Scientist: The target is the peroxide operon regulator of an unclassified Halodesulfovibrio: MSEPLGIFQDYLKRKGLKVTTQREFILHVFIRLTTPVTVDELYQEVVKLDPTISISTLYRTIKLIAGCGLASSEQTDEGAIHYKPVVEVRFVMVCECCGTETPFVNPYLDCIHNEASRQKGFELRRCHTVIYGICNNCRKREVAIPITSLTITA

The starting design is a 75-residue minibinder: GPLTPAEQVDQVMDLLAGLNDPEDAEKTAAALEVLERLMRDNPELYDDPNLAIKAEIYIEISRFNLVRFAREAAQ

Modelled complex:
């Protein structure tokens, strides 16, 4: 269960946001769902367990969960947005200078993750692989400004 | 009268909800130990599935956070 929490916490820190128990709790409830849900449906599940969590907190949190790749959204023909936990292997390159996140696909990494999971007796549900480096735009510039030297605020 | 086991679980979870930083590690570990003991020693608490699910999630989050706190303190 720790992989989604780790991905989410790292994402929150990169965005300069606090890691709070309420955000972690919402993530935990969401990833246990088996069917797509609207924000209102997710709220009803969360409030059964913790009535102190507001719908505005939940709405902000589901957007963060989607932003780190742990949720996908679809709009129905009737216009409602549904969220579903992502069951996939996710690869991302992060530039340490500009902070740009670039998704990528690599079939060999997919095979490695599946084989390692099978060897350990795991059913692979999701995976997040992050490669840190310097993007071509930052490499071509005379001065790179590391993301750690920038203040990131909401 | 004295707190029921369910009320004690709620109180411990409220405490854990406010403990989010590495300087809270000792308090988090102590509260987590109390929560784990309450759930172990009072199996009838599982008859309330909402309470049991919430408590199990708090246990998982707290265990994960203690590892994070220890890692951050070592830096």

How does it sit?

Colleague: Structures and binding effects here are all computed, not measured. The binder's fourth helix runs from target Leu49, across Phe25 and His28, to Gln9 and Lys13. Its first helix hydrogen-bonds to target Thr21.

Scientist: Binder Tyr58 rests against target Thr21 and Phe25, and Glu60 hydrogen-bonds to target His28. How does Tyr58→Glu/Glu60→Gln affect recognition?

Colleague: Predicted recognition suffers badly, and no reliable pose emerges. Replacing an aromatic ring with a charge beside target Phe25 may be costly.

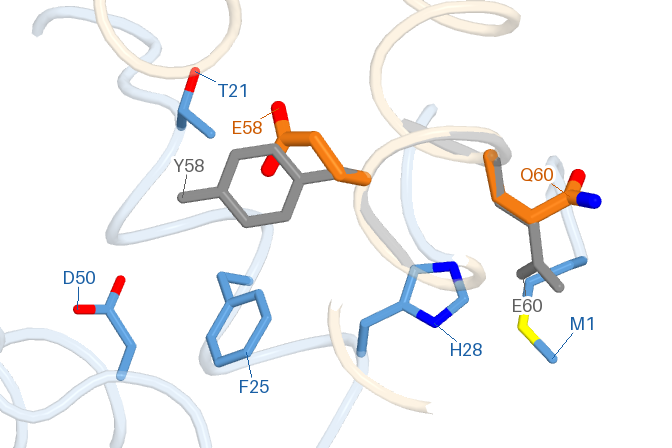
Tyr58→Glu/Glu60→Gln overlaid on the earlier pose near target Thr21, Phe25 and His28, with old side chains gray, new ones orange and target residues blue. Only one of the repeated predictions is pictured each time, with dashes for its possible hydrogen bonds; the description keeps to bonds found in a majority of the models.

Scientist: Ala17's backbone bonds to target Thr21, and Phe64 touches target Ser2, Leu5, Gly6 and Gln9. Does Ala17→Asp/Phe64→Arg keep, gain or lose binding?

Colleague: It likely loses binding, and its placement is uncertain. Either new charge could be responsible.

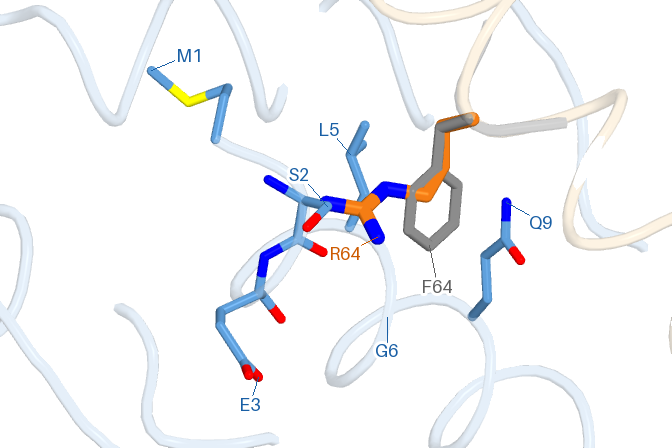
Phe64→Arg overlaid on the earlier pose near target Leu5, Gly6 and Gln9.

Scientist: Arg68 bonds to target Gln9, near the like-charged Lys13. How does binding shift with Tyr58→Lys/Arg68→Glu?

Colleague: Sharply downward in the prediction, without a dependable pose. Both charges tried at 58 accompany large losses, hinting that the ring matters.

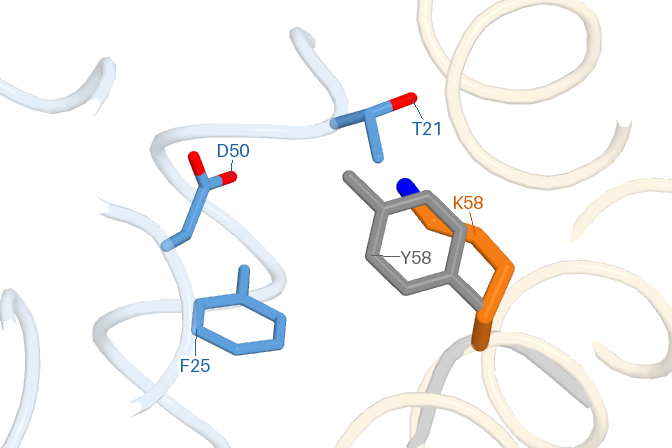
Tyr58→Lys overlaid on the earlier pose near target Thr21, Phe25 and Asp50.

Scientist: Phe69 makes no lasting target contact. What does Phe69→Trp do to recognition?

Colleague: Predicted recognition improves, and the mutation carries forward. Tryptophan also stays off the target, so contacts don't explain this.

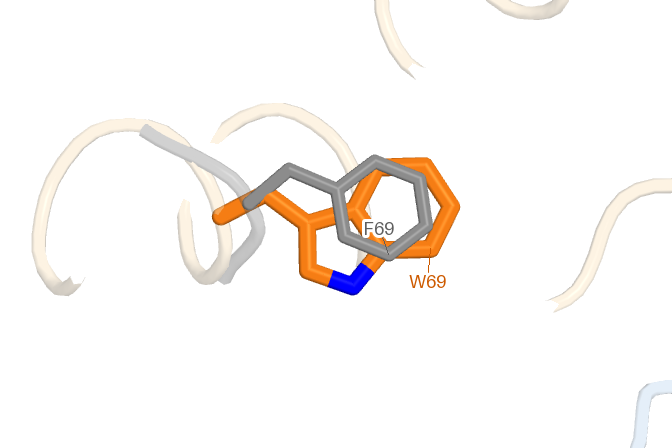
Phe69→Trp, with no target residue close enough to show.

Scientist: Asn50 touches target Leu49, and Phe64 covers target Leu5, Gly6 and Gln9. Does Asn50→Leu/Phe64→Tyr keep, gain or lose binding?

Colleague: It likely loses a great deal. Yet Leu50 adds target Lys48, and Tyr64 adds a hydrogen bond to target Gly6's backbone. Extra contacts don't guarantee a better design.

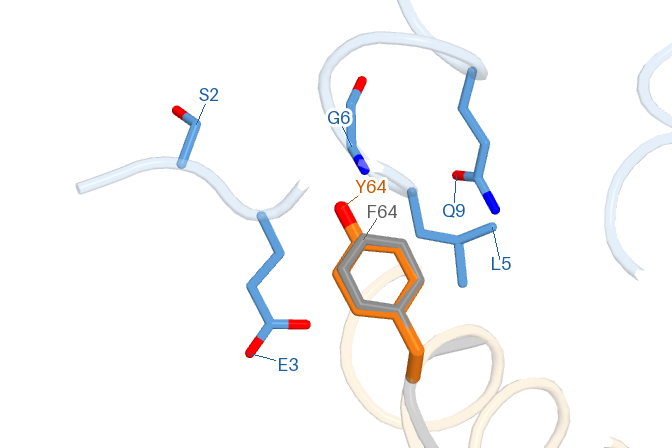
Phe64→Tyr near target Leu5, Gly6 and Gln9.

Scientist: Asn20 touches target Thr20 and bonds to Thr21, while Ile61 meets target Glu24 and Phe25. How does Asn20→Met/Ile61→Met shift binding?

Colleague: Upward, as modelled, and both stay. Met20 trades hydrogen bonds for packing against target Thr20, Thr21 and Glu24, and Met61 also reaches target His28. Ala17 regains its bond to target Thr21, while Arg68 loses its bond to target Gln9. Flexible methionines may fit this surface better.

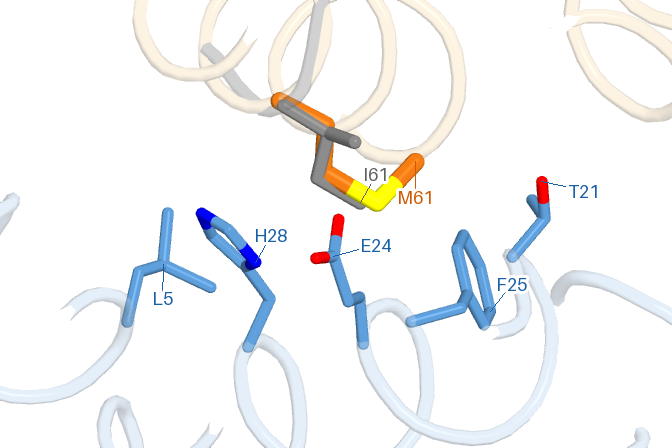
Ile61→Met near target Glu24, Phe25 and His28.

Scientist: Asn50 lies against target Leu49, and Asn65 bonds to target Gln9. How is recognition with Asn50→Glu/Asn65→Lys?

Colleague: Much poorer, by prediction. Glu50 still touches target Leu49, but Lys65 disengages and Met20 leaves target Glu24. Losing the short amide's hydrogen bond may contribute.

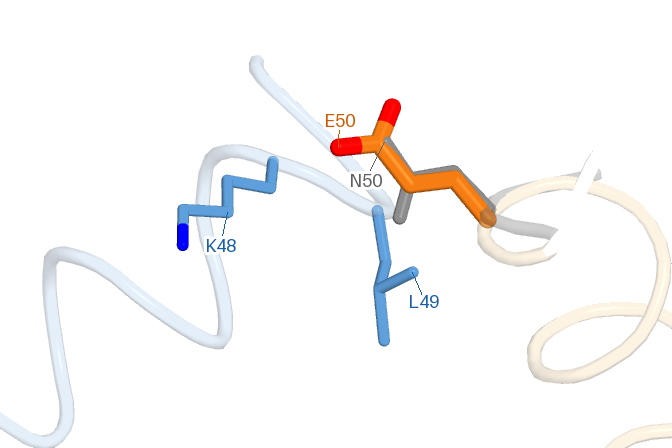
Asn50→Glu near target Lys48 and Leu49.

Scientist: Neither Val34, in the second helix, nor Ala52, in the fourth, holds the target. Does Val34→Arg/Ala52→Lys keep, gain or lose binding?

Colleague: It likely gains, becoming the best design so far. Neither new residue engages the target, but Arg68 recovers its bond to target Gln9, suggesting an indirect effect.

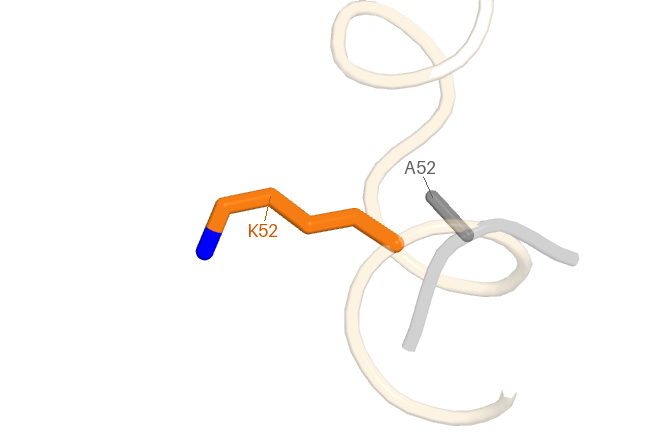
Ala52→Lys, with no target residue within drawing range.

Scientist: Pro22, in the first helix, also lacks a stable target contact. Does Pro22→Ala shift binding?

Colleague: Predicted binding rises, so alanine stays. It makes no contact itself, but neighbouring Asp21 now hydrogen-bonds to target Thr21's side chain and backbone. Met61 replaces Met20 against that threonine. Removing the rigid proline may let the backbone reposition Asp21.

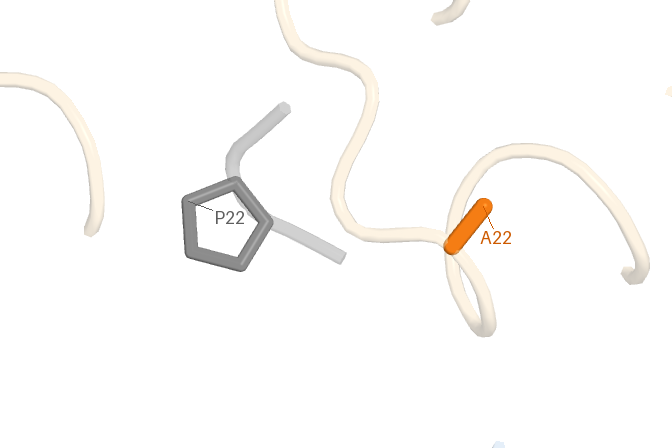
Pro22→Ala, with the old binder overlaid on the new pose and no target residue close enough to show.

Scientist: With Asp21 making those bonds, how does Asp21→Leu affect recognition?

Colleague: Predicted recognition suffers greatly. Leucine only rests against target Thr20, and its side chain cannot hydrogen-bond. This lone mutation suggests that target Thr21 needs a polar partner.

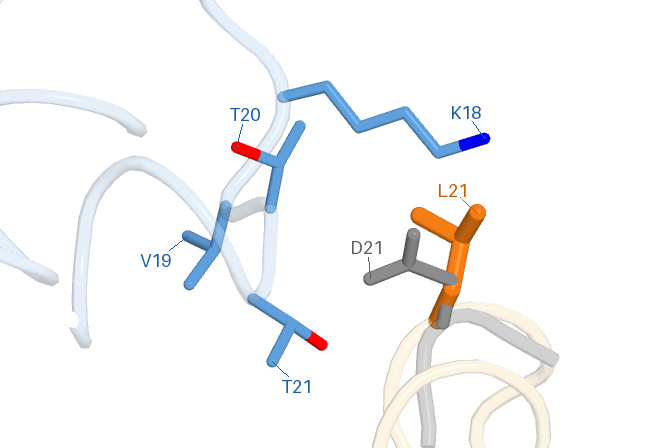
Asp21→Leu near target Thr20 and Thr21.

Scientist: Glu60 now forms a salt bridge with target Arg32. Does Glu60→Gln alone keep, gain or lose binding?

Colleague: It likely keeps it, and the design retains Glu60. Glutamine touches and bonds to target His28 instead, perhaps compensating. That points to Tyr58→Glu for the first round's loss, although the surrounding design differs.

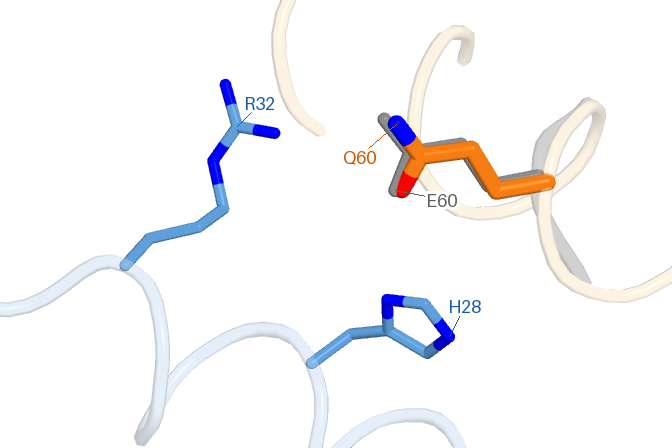
Glu60→Gln near target His28 and Arg32.

Scientist: Asn50 touches target Leu49. Arg68 now bonds to target Gly6's backbone and Gln9, and pairs with Asp10. Which way does Asn50→Tyr/Arg68→Gln shift binding?

Colleague: Downward, in the prediction. Tyr50 adds target Lys48, but Gln68 only grazes target Gln9. Shorter and uncharged, it loses arginine's network, which plausibly contributes.

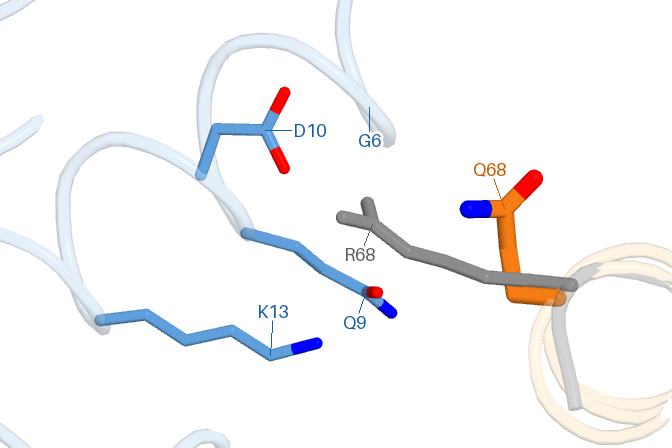
Arg68→Gln near target Gly6, Gln9, Asp10 and Lys13.

Scientist: Ala17 and Asp21 both bond to target Thr21. What happens to recognition with Ala17→Tyr/Asp21→Glu?

Colleague: It is predicted to fall steeply. Glu21 keeps both bonds. Tyr17 touches target Thr21 and Gln22 but loses its backbone bond, and Tyr58 leaves that threonine. The larger pair may crowd the site.

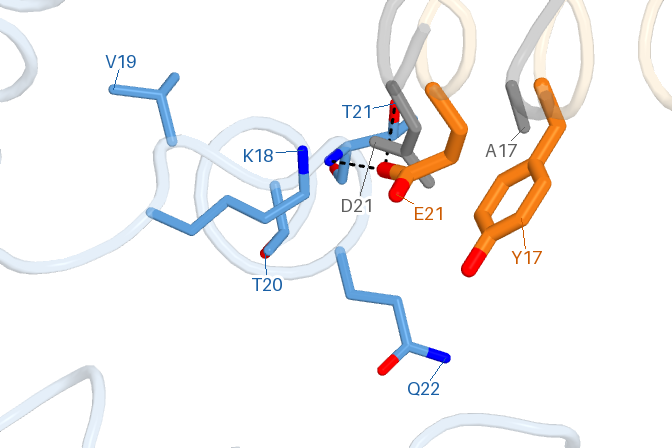
Ala17→Tyr/Asp21→Glu near target Thr20, Thr21 and Gln22.

Scientist: Met61 touches target Thr21, Glu24, Phe25 and His28, and Glu72 pairs with target Lys13. Does Met61→Ile/Glu72→Asp keep, gain or lose binding?

Colleague: A large loss is expected. Asp72 seems too short for the salt bridge. Ile61 and Ala17 lose target Thr21, and Asp21 loses one bond to it. New contacts from Lys54 and Tyr58 to target Asp50 apparently don't compensate.

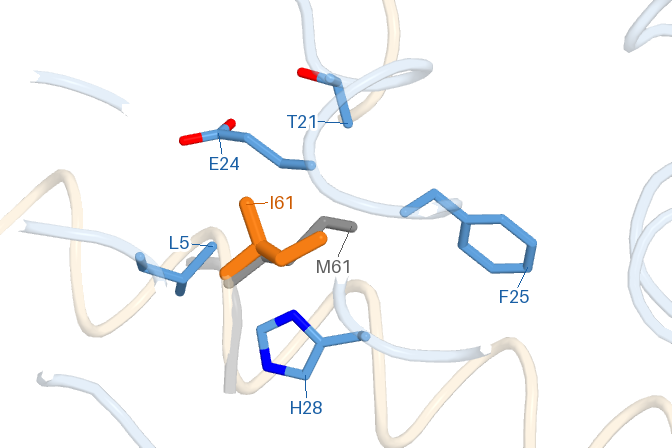
Met61→Ile near target Thr21, Glu24, Phe25 and His28.

Scientist: Tyr58 still covers target Thr21 and Phe25, and Phe64 covers target Leu5, Gly6 and Gln9. How does Tyr58→Lys/Phe64→Lys shift binding?

Colleague: Far downward, as computed. Lys58 keeps only target Phe25, while Lys64 keeps target Leu5 and forms a salt bridge with Glu3. Ala17's contacts and Glu60's bridge disappear. Thin, charged chains probably cannot replace broad rings here.

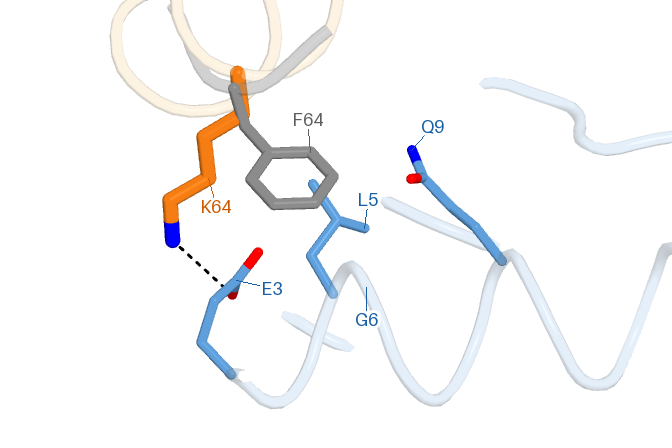
Phe64→Lys near target Glu3, Leu5, Gly6 and Gln9.

Scientist: Ala17 holds target Thr21, and Met61 spans target Thr21, Glu24, Phe25 and His28. How does Ala17→Gln/Met61→Leu affect recognition?

Colleague: Predicted recognition is essentially unchanged, and neither mutation is kept. Gln17 preserves alanine's contacts, Leu61 settles against target Leu5 and Glu24, and Ile57 loses target Val29. Both positions seem to have some latitude.

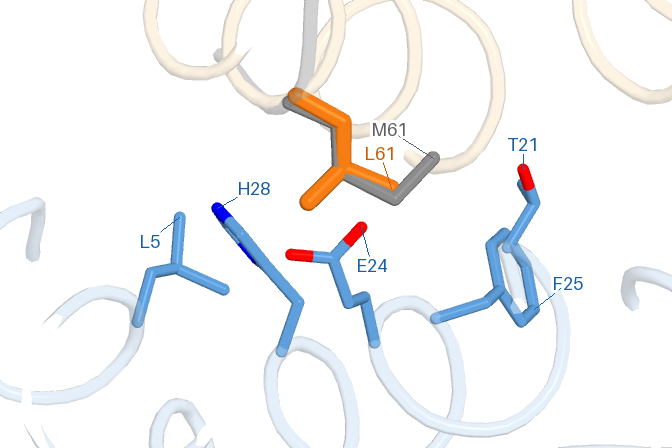
Met61→Leu near target Leu5, Glu24 and Phe25.

Scientist: Glu56 pairs with target Arg32, and Ile57 contacts target Phe25, His28, Val29 and Arg32. Does Glu56→Leu/Ile57→Val keep, gain or lose binding?

Colleague: It likely loses heavily. Leu56 disengages, the smaller Val57 retains only target Phe25 and His28, and Met61 leaves target Thr21. Lost charge pairing and thinner packing could both matter.

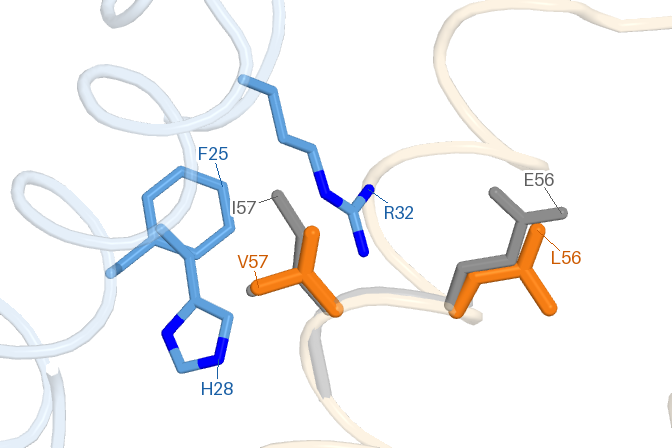
Glu56→Leu/Ile57→Val near target Phe25, His28 and Arg32, with the old binder overlaid on the new pose.

Scientist: Which design is best overall?

Colleague: The one carrying Asn20→Met/Pro22→Ala/Val34→Arg/Ala52→Lys/Ile61→Met/Phe69→Trp. It has a confidently modelled interface and is predicted to bind far better than the start: GPLTPAEQVDQVMDLLAGLMDAEDAEKTAAALERLERLMRDNPELYDDPNLKIKAEIYIEMSRFNLVRWAREAAQ

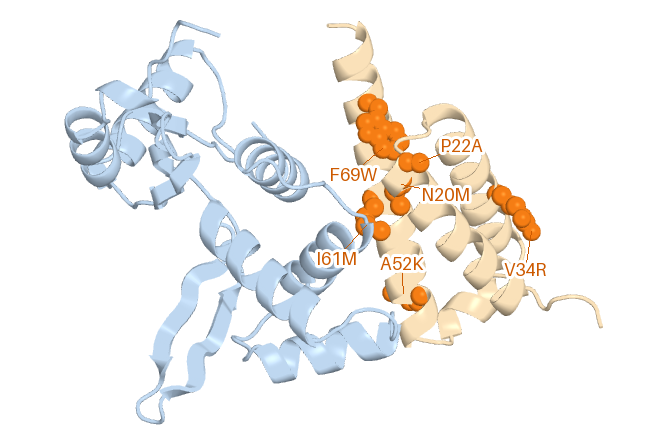
The final complex, with the target pale blue, the binder pale orange and the changed side chains as orange spheres.

Scientist: What does this target want from a binder?

Colleague: The predictions favor a nonpolar and aromatic centre: Ile57, Tyr58 and Met61 around target Phe25, and Phe64 against target Leu5. Polar partners surround it. Asp21 and Ala17's backbone hold target Thr21, Asn65 and Arg68 hold target Gln9, Arg68 also pairs with target Asp10, Glu72 reaches target Lys13, and Glu56 meets target Arg32. Position 60 accepts glutamate or glutamine, and changes away from the interface can help, notably alanine for proline at 22.

The predictions disfavor leucine at 21, charges at 58 or 64, shorter side chains at 57, 68 or 72, and larger ones replacing Asn50 beside target Leu49. Only the warning at 21 rests on a single mutation. The others come from pairs, so they are less certain.